# Side-chain changes in a minibinder against alpha-tectorin

The target is the VWFD domain of human alpha-tectorin.

Target sequence: TVCLLSQNQVLHTFDGASYAFPSEFSYTLLKTCPERPEYLEIDINKKKPDAGPAWLRGLRILVADQEVKIGGIGASEVKLNGQEVELPFFHPSGKLEIYRNKNSTTVESKGVVTVQYSDIGLLYIRLSTTYFNCTGGLCGFYNANASDEFCLPNGKCTDNLAVFLESWTTFEEICN

Starting binder sequence: SIKEIVEIIITILETILTITISITIKEINKARKQGNEKKVIELEDEILEIFNIIIDLITELEKI

Predicted starting complex, target first:
């Protein structure tokens, strides 16, 4: 299934909803429930204050027991567990690959997720079907029901976008 | 000006992408409800291909 960011801050959820979200706050786009053997979390940082229009919102990906951060000017600078890494990167476990495309960076964990973040801020997330009924965040609850996308961290759902967005705001320092 | 024309074209491309995504996700959900996983994968790949085309076009236009 896919969750996509197509324009400045317009998100398209797993089940087909679309909406914009503010640049002033950091959010969890996707997190999986702890019952699955491979935990996955994707967070997007607030826009850096006073940064120029080319400065990307930082993206933090927790996958394969690793932390991948992408951000700054374009998507080519990547930190793995806090350390800058050269691309392409292939983790010895075979569970994590990070590589450049022409104008984007791809983070891939086979059987879990494919994330492509472009130098101009377009985002593509393909999630394994093994996480059915097992997602939270702005990408929505993956249950094949587009009418119930706004589910809170506590499992209750709302039709109020503002309540939904506020519930997934994070105050942790995600990027840099 | 040429700069203004370029910005209009980029906006059109972004709008086309947004509309295409919305349509394709609905088709993905329809195919999933029908149990057609081959079609789901094909549509997910198609979105990625469209993403790459639009990204490359906008990137080249920004050089003008």
């Amino acid at each position: 299934t896919v969750c996509l960011l197509s324009q400045n801050q317009v998100l398209h959820t797993f089940d087909g909803a679309s909406y914009a979200f503010p640049s002033e706050f950091s959010y969890t786009l996707l997190k999986t429930c702890p019952e699955r053997p491979e935990y996955l979390e994707i967070d997007i940082n607030k826009k850096k204050p006073d940064a120029g229009p080319a400065w990307l919102r930082g993206l933090r990906i927790l996958v394969a027991d690793q932390e991948v951060k992408i951000g700054g000017i374009g998507a080519s600078e990547v930190k793995l567990n806090g350390q800058e890494v050269e691309l392409p990167f292939f983790h010895p476990s075979g569970k994590l690959e990070i590589y450049r495309n022409k104008n984007s960076t791809t983070v891939e964990s086979k059987g879990v997720v494919t994330v492509q973040y472009s130098d101009i801020g377009l985002l593509y997330i393909r999630l394994s079907t093994t996480y059915f009924n097992c997602t939270g965040g702005l990408c929505g609850f993956y249950n094949a029901n587009a009418s119930d996308e706004f589910c809170l961290p506590n499992g209750k759902c709302t039709d109020n976008l503002a309540v939904f967005l506020e519930s997934w705001t994070t105050f942790e320092e995600i990027c840099n | 000006s040429i700069k203004e024309i370029v910005e209009i074209i980029i906006t059109i491309l972004e709008t086309i992408l947004t509309i295409t995504i919305s349509i394709t996700i609905k088709e993905i959900n329809k195919a999933r409800k029908q149990g057609n996983e081959k079609k789901v994968i094909e549509l997910e790949d198609e979105i990625l291909e469209i993403f790459n085309i639009i990204i490359d076009l906008i990137t080249e236009l920004e050089k003008i």

All structures and effects on binding described here are computed predictions, not measurements.

Round 1. Taken together, D45Y and N52S in the binder's second helix are predicted to disfavor binding strongly. D45 forms a salt bridge with target R126, whereas tyrosine only rests against that arginine. Serine at 52 keeps the hydrogen bond to target Q116. The bulky ring may fit poorly, or the shorter serine may strain the fit, but the two changes cannot be separated. The starting design remains the template.

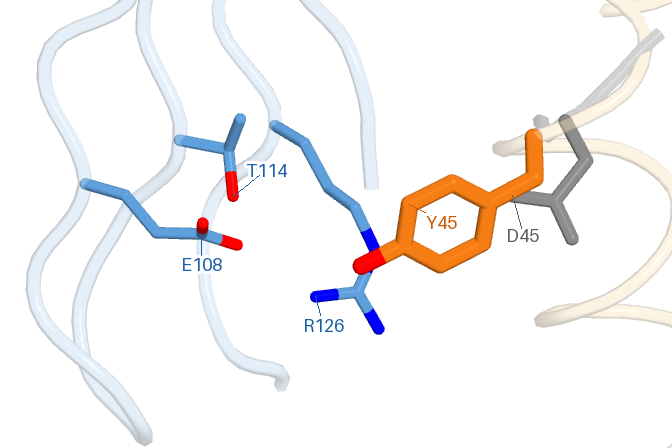
D45Y is shown with the old side chain in gray, the new one in orange and target E108, T114 and R126 in blue. Each close-up shows one of several predicted models, with close polar atoms joined by dashes; the discussion ignores those that don't recur across predictions.

Round 2. Against the target, the R32Q form is predicted to perform slightly better than the template. Arginine at this first-helix position lies against target loop residue Y142. Glutamine keeps that contact and adds a hydrogen bond to it, so the shorter, neutral amide may suit the loop a little better. R32Q is carried forward.

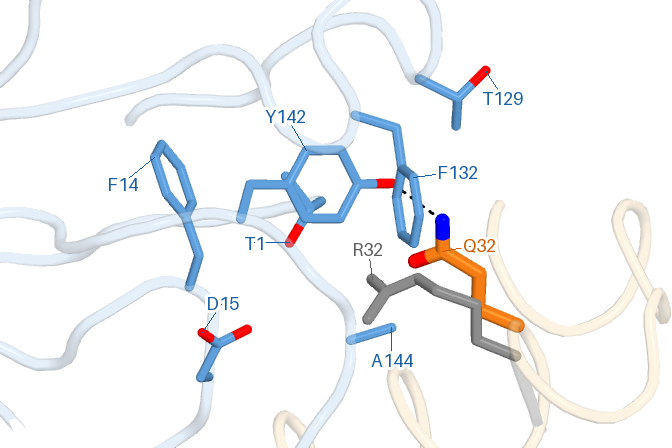
R32Q is shown with target residues including T129, F132, Y142 and A144.

Round 3. The computed outcome of Q32M with N52Q is a complex of about the same stability. Methionine gives up the hydrogen bond to target Y142 and settles against T129 and F132, plausibly trading a polar contact for comparable nonpolar ones. At binder position 52, the longer glutamine turns a marginal contact with target Q116 into a fuller one. Neither change is kept.

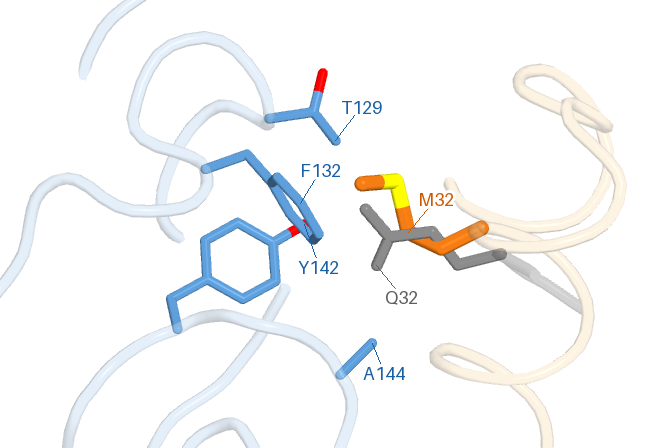
Q32M is shown with target T129, F132, Y142 and A144.

Round 4. As a pair, I25Y and E44Q are expected to disfavor binding severely. In the template, I25 lies against target V2, L4, H12 and G16, while E44 makes hydrogen bonds to target T1 and Y124 and a salt bridge with R126. The variant cannot be placed reliably on the target, so its contacts offer no explanation. Crowding by tyrosine and disturbance of the polar network around E44 are both possible. The template stands.

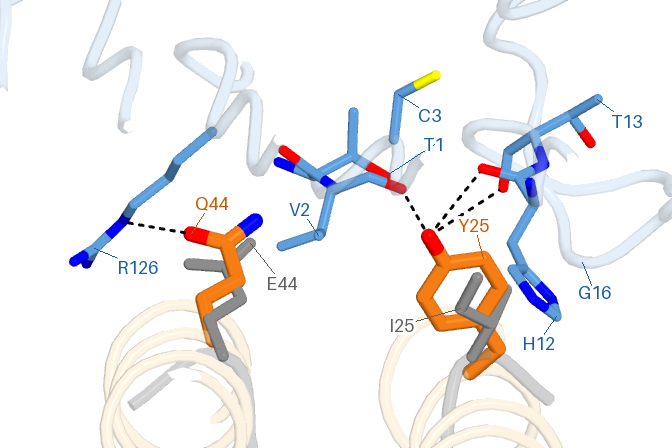
I25Y and E44Q are shown with target residues including T1, V2, H12 and R126.

Round 5. The form carrying T18N and D45V performs on a par with the template in the prediction. Asparagine keeps threonine's contact with target H12 and adds hydrogen bonds to S6 and H12. Valine only grazes target Y124 and R126, and the salt bridges to R126 from binder positions 44 and 45 both disappear. A gain may offset a loss, or both may be small. Neither change is retained.

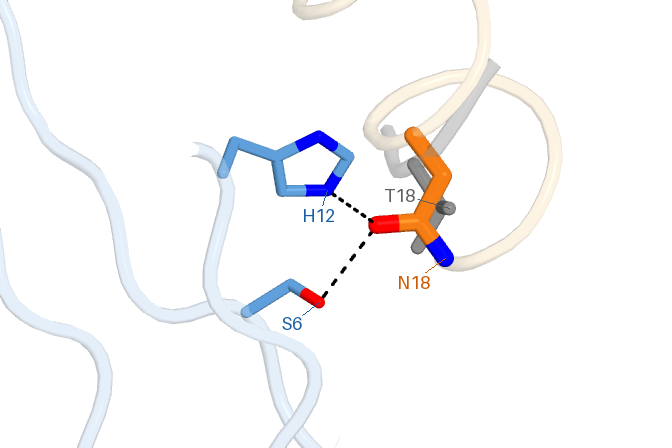
T18N is shown with target S6 and H12.

Round 6. The predicted outcome of E14N with T18E is a more stable complex. On the binder's first helix, N14 forms a hydrogen bond with target Q7, which the glutamate simply lay against. E18 replaces threonine's packing against target H12 with hydrogen bonds to S6 and H12. These polar strand residues seem to reward partners of suitable reach, though neither change can claim the gain alone. Both enter the template.

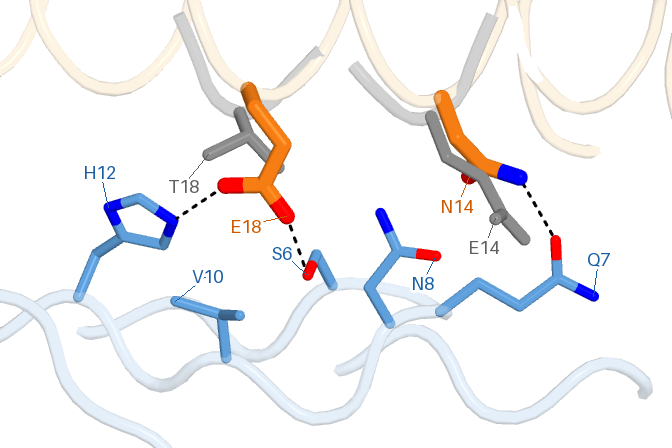
E14N and T18E are shown with target S6, Q7, N8, V10 and H12.

Round 7. Taken together, E27K and I55V appear binding-neutral in the model. Binder position 27 has no lasting contact with the target with either charge. Valine at 55 reaches the same target residues as isoleucine, S118, I120 and L122, which suggests that a slightly smaller branched side chain is enough. The template is unchanged.

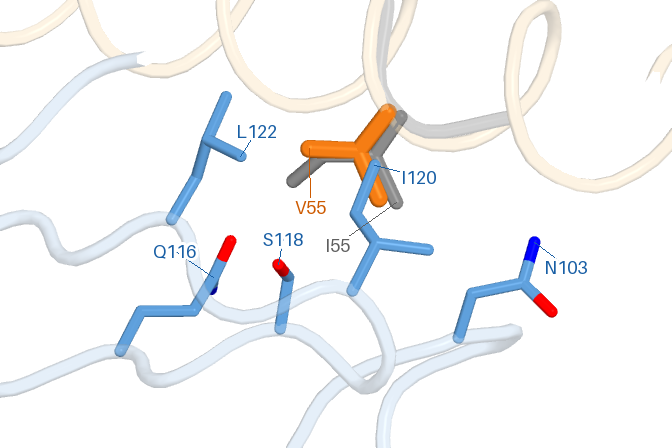
I55V is shown with target residues including S118, I120 and L122.

Round 8. Against the target, the form with L17Y and I55W is predicted to perform far worse than the template. Leucine 17 only brushes target L122, while tyrosine presses against S6 and L122. Tryptophan spreads beyond isoleucine's site onto target S104, Q116, L123 and Y124. Meanwhile, binder I21 loses target L4, binder F51 loses target L122, and the E44 salt bridge breaks. One or both large rings probably push the helices out of position. Both changes are dropped.

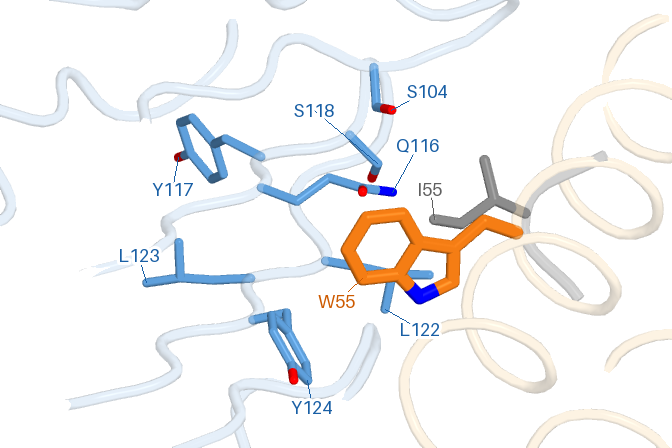
I55W is shown with target residues including S104, Q116, S118, L122 and Y124.

Round 9. In the computed outcome, Q32F leaves the complex about as stable as before. Phenylalanine exchanges glutamine's hydrogen bond to target Y142 for packing against T129 and F132, much as methionine does. These loops seem to accept either a neutral amide or a hydrophobic group. The template keeps Q32.

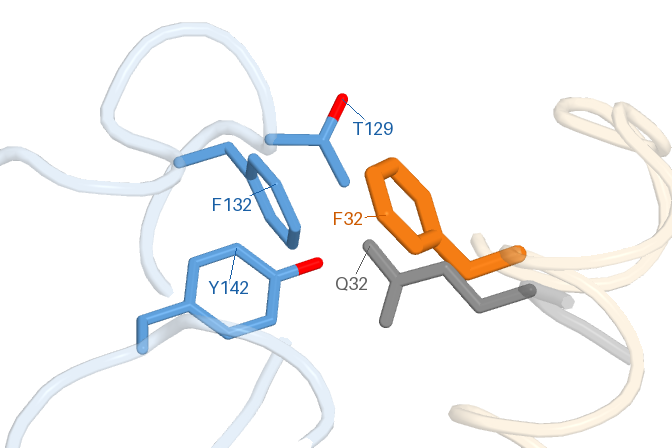
Q32F is shown with target T129, F132 and Y142.

Round 10. In combination, I28Y and F51L are predicted to disfavor binding. Isoleucine 28 scarcely reaches target V2, whereas tyrosine makes hydrogen bonds to T1 and the V2 backbone. Leucine at 51 retains target L122 and Y124 but lacks phenylalanine's contact with L4. Binder N14 and E18 also lose their hydrogen bonds to the target. Reduced coverage of the strands, a shift of the first helix, or both could be responsible. The template stays as it is.

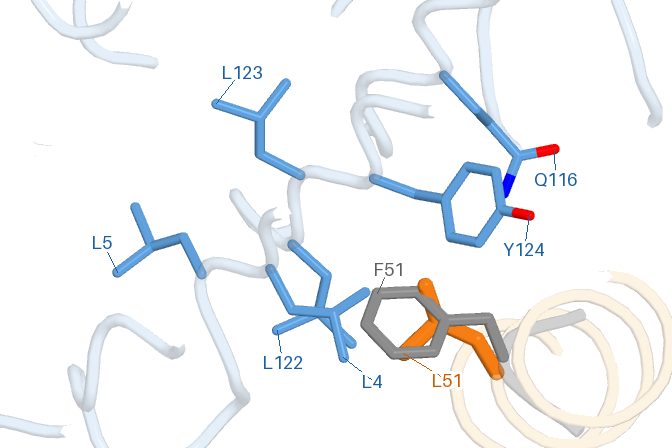
F51L is shown with target residues including L4, L122 and Y124.

Round 11. The form bearing I21H and I47F is predicted to perform better than the template. Histidine keeps isoleucine's contacts with target L4 and H12, adds packing against V2 and makes a hydrogen bond to the V2 backbone. On the second helix, phenylalanine covers target V2, L4 and Y124, where isoleucine only skimmed the last two. The rings appear to fill spare room over the same strand, though their separate contributions are unknown. Both are carried forward.

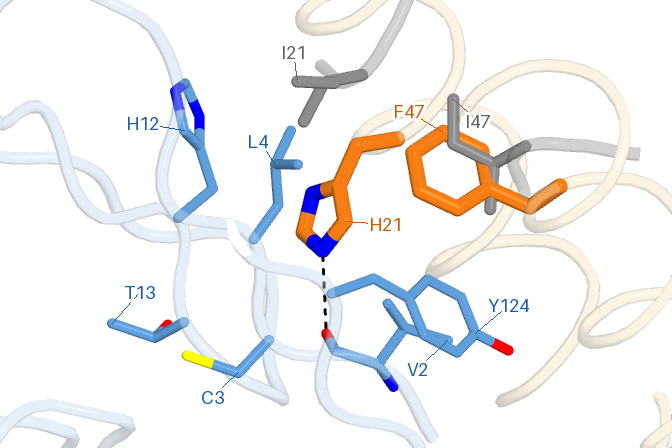
I21H and I47F are shown with target residues including V2, L4, H12 and Y124.

Round 12. The modelled outcome of I25S with I55V is essentially unchanged stability. Isoleucine 25 sits against target V2, F14 and D15, while serine makes only glancing contacts. Valine at 55 preserves the contacts with target S118 and L122. Binder Q32 and K33 gain hydrogen bonds to target Y142 and the A144 backbone, respectively, which may compensate for the lost packing. Neither change is adopted.

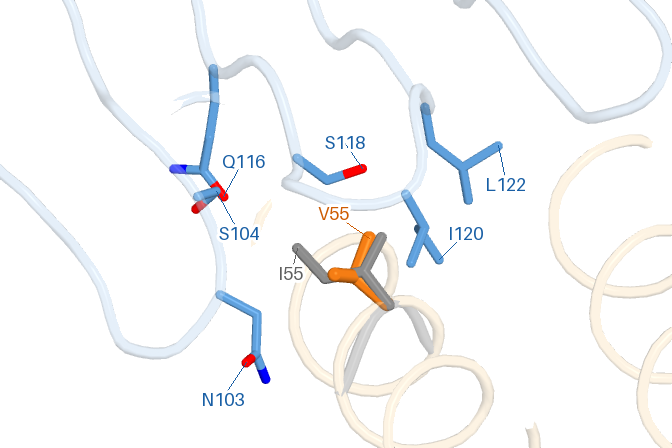
I55V is shown with target residues including N103, S118 and L122.

Round 13. Taken together, N29M and F51L are expected to weaken binding. Methionine keeps asparagine's contact with target A144 and adds D15. Leucine again holds target L122 and Y124, but gives up L4, Q116 and L123. F51L has now featured in two unfavorable pairs, which points to the missing ring as the cause, although it is not tested alone. The template is retained.

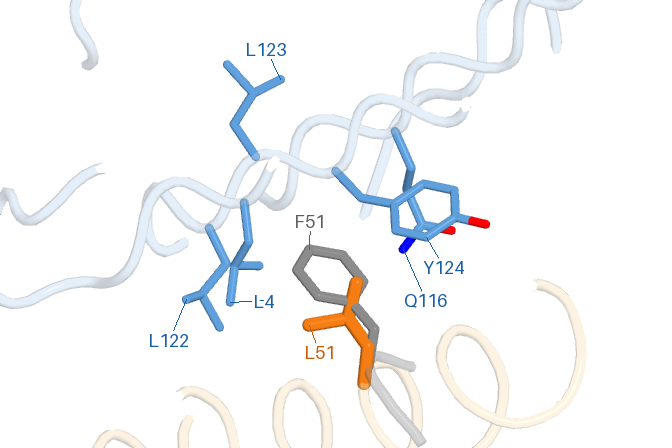
F51L is shown with target L4, Q116, L122, L123 and Y124.

Round 14. Against the target, the form with L48F and I55V is computed to perform on a par with the template. Phenylalanine at 48 meets target Q116 and Y124 just as leucine does, and valine again matches isoleucine against target S118 and L122. The added ring finds no new partner, which may be why the pair brings no gain. Neither change is kept.

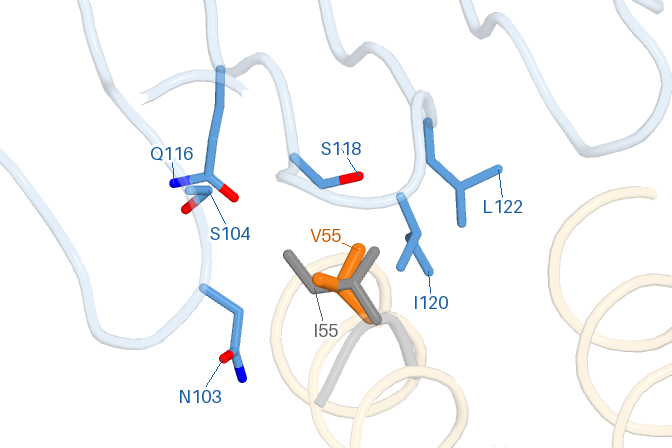
I55V is shown with target residues including Q116, S118, I120 and L122.

Round 15. The predicted outcome of E37Y is a slightly less stable complex. Glutamate at this second-helix position both touches target loop residue T129 and forms a hydrogen bond with it. Tyrosine keeps only the packing, so the lost bond is a likely source of the small penalty. E37 stays.

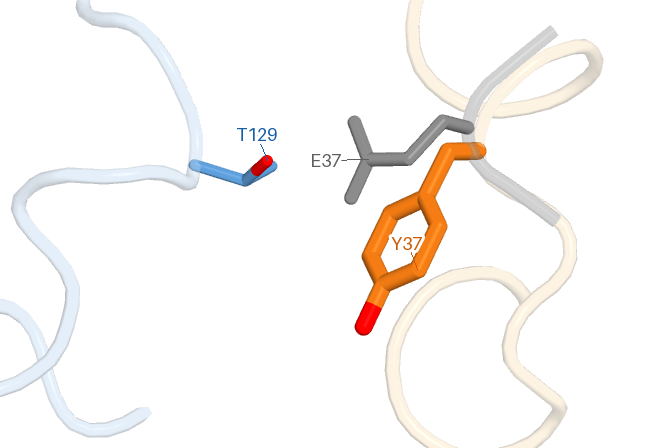
E37Y is shown with target T129.

The best design overall is the template from round 11, which carries E14N, T18E, I21H, R32Q and I47F. It is predicted to bind far better than the starting design, and its interface is modelled with confidence.

Final binder sequence: SIKEIVEIIITILNTILEITHSITIKEINKAQKQGNEKKVIELEDEFLEIFNIIIDLITELEKI

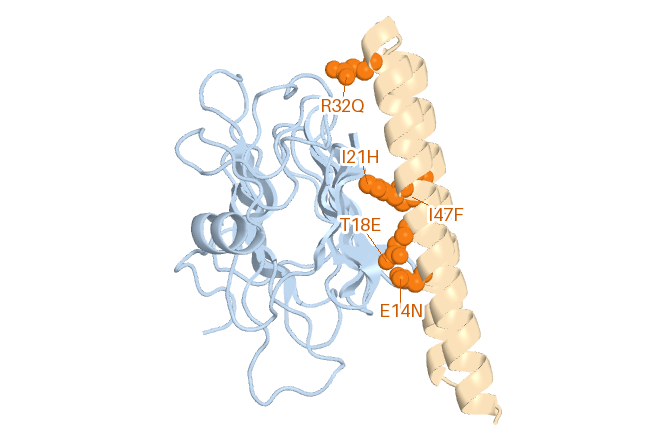
The final complex is shown with the target in pale blue, the binder in pale orange and the side chains that differ from the start as orange spheres.

The predictions favor a binder that covers the target's strand residues V2, L4, L122 and Y124 with well-fitted rings. Binder F47 and F51 supply hydrophobic surface, and H21 combines packing with a hydrogen bond to the target backbone. Beside them, leucine or phenylalanine serves at binder position 48, and isoleucine or valine at 55.

Around this core, the predictions favor polar partners: binder N14 for target Q7, E18 for target S6 and H12, E37 for target T129, and E44 for target T1 and R126. At binder position 32, glutamine is slightly preferred to arginine, and methionine or phenylalanine does about as well as glutamine.

The predictions weigh mildly against tyrosine at binder position 37 and plainly against both pairs that shrink F51 to leucine. They weigh most heavily against D45Y with N52S, I25Y with E44Q, and L17Y with I55W. Each of those three pairs puts a large aromatic where a smaller residue is tolerated, which suggests avoiding extra bulk at binder positions 25, 45 and 55.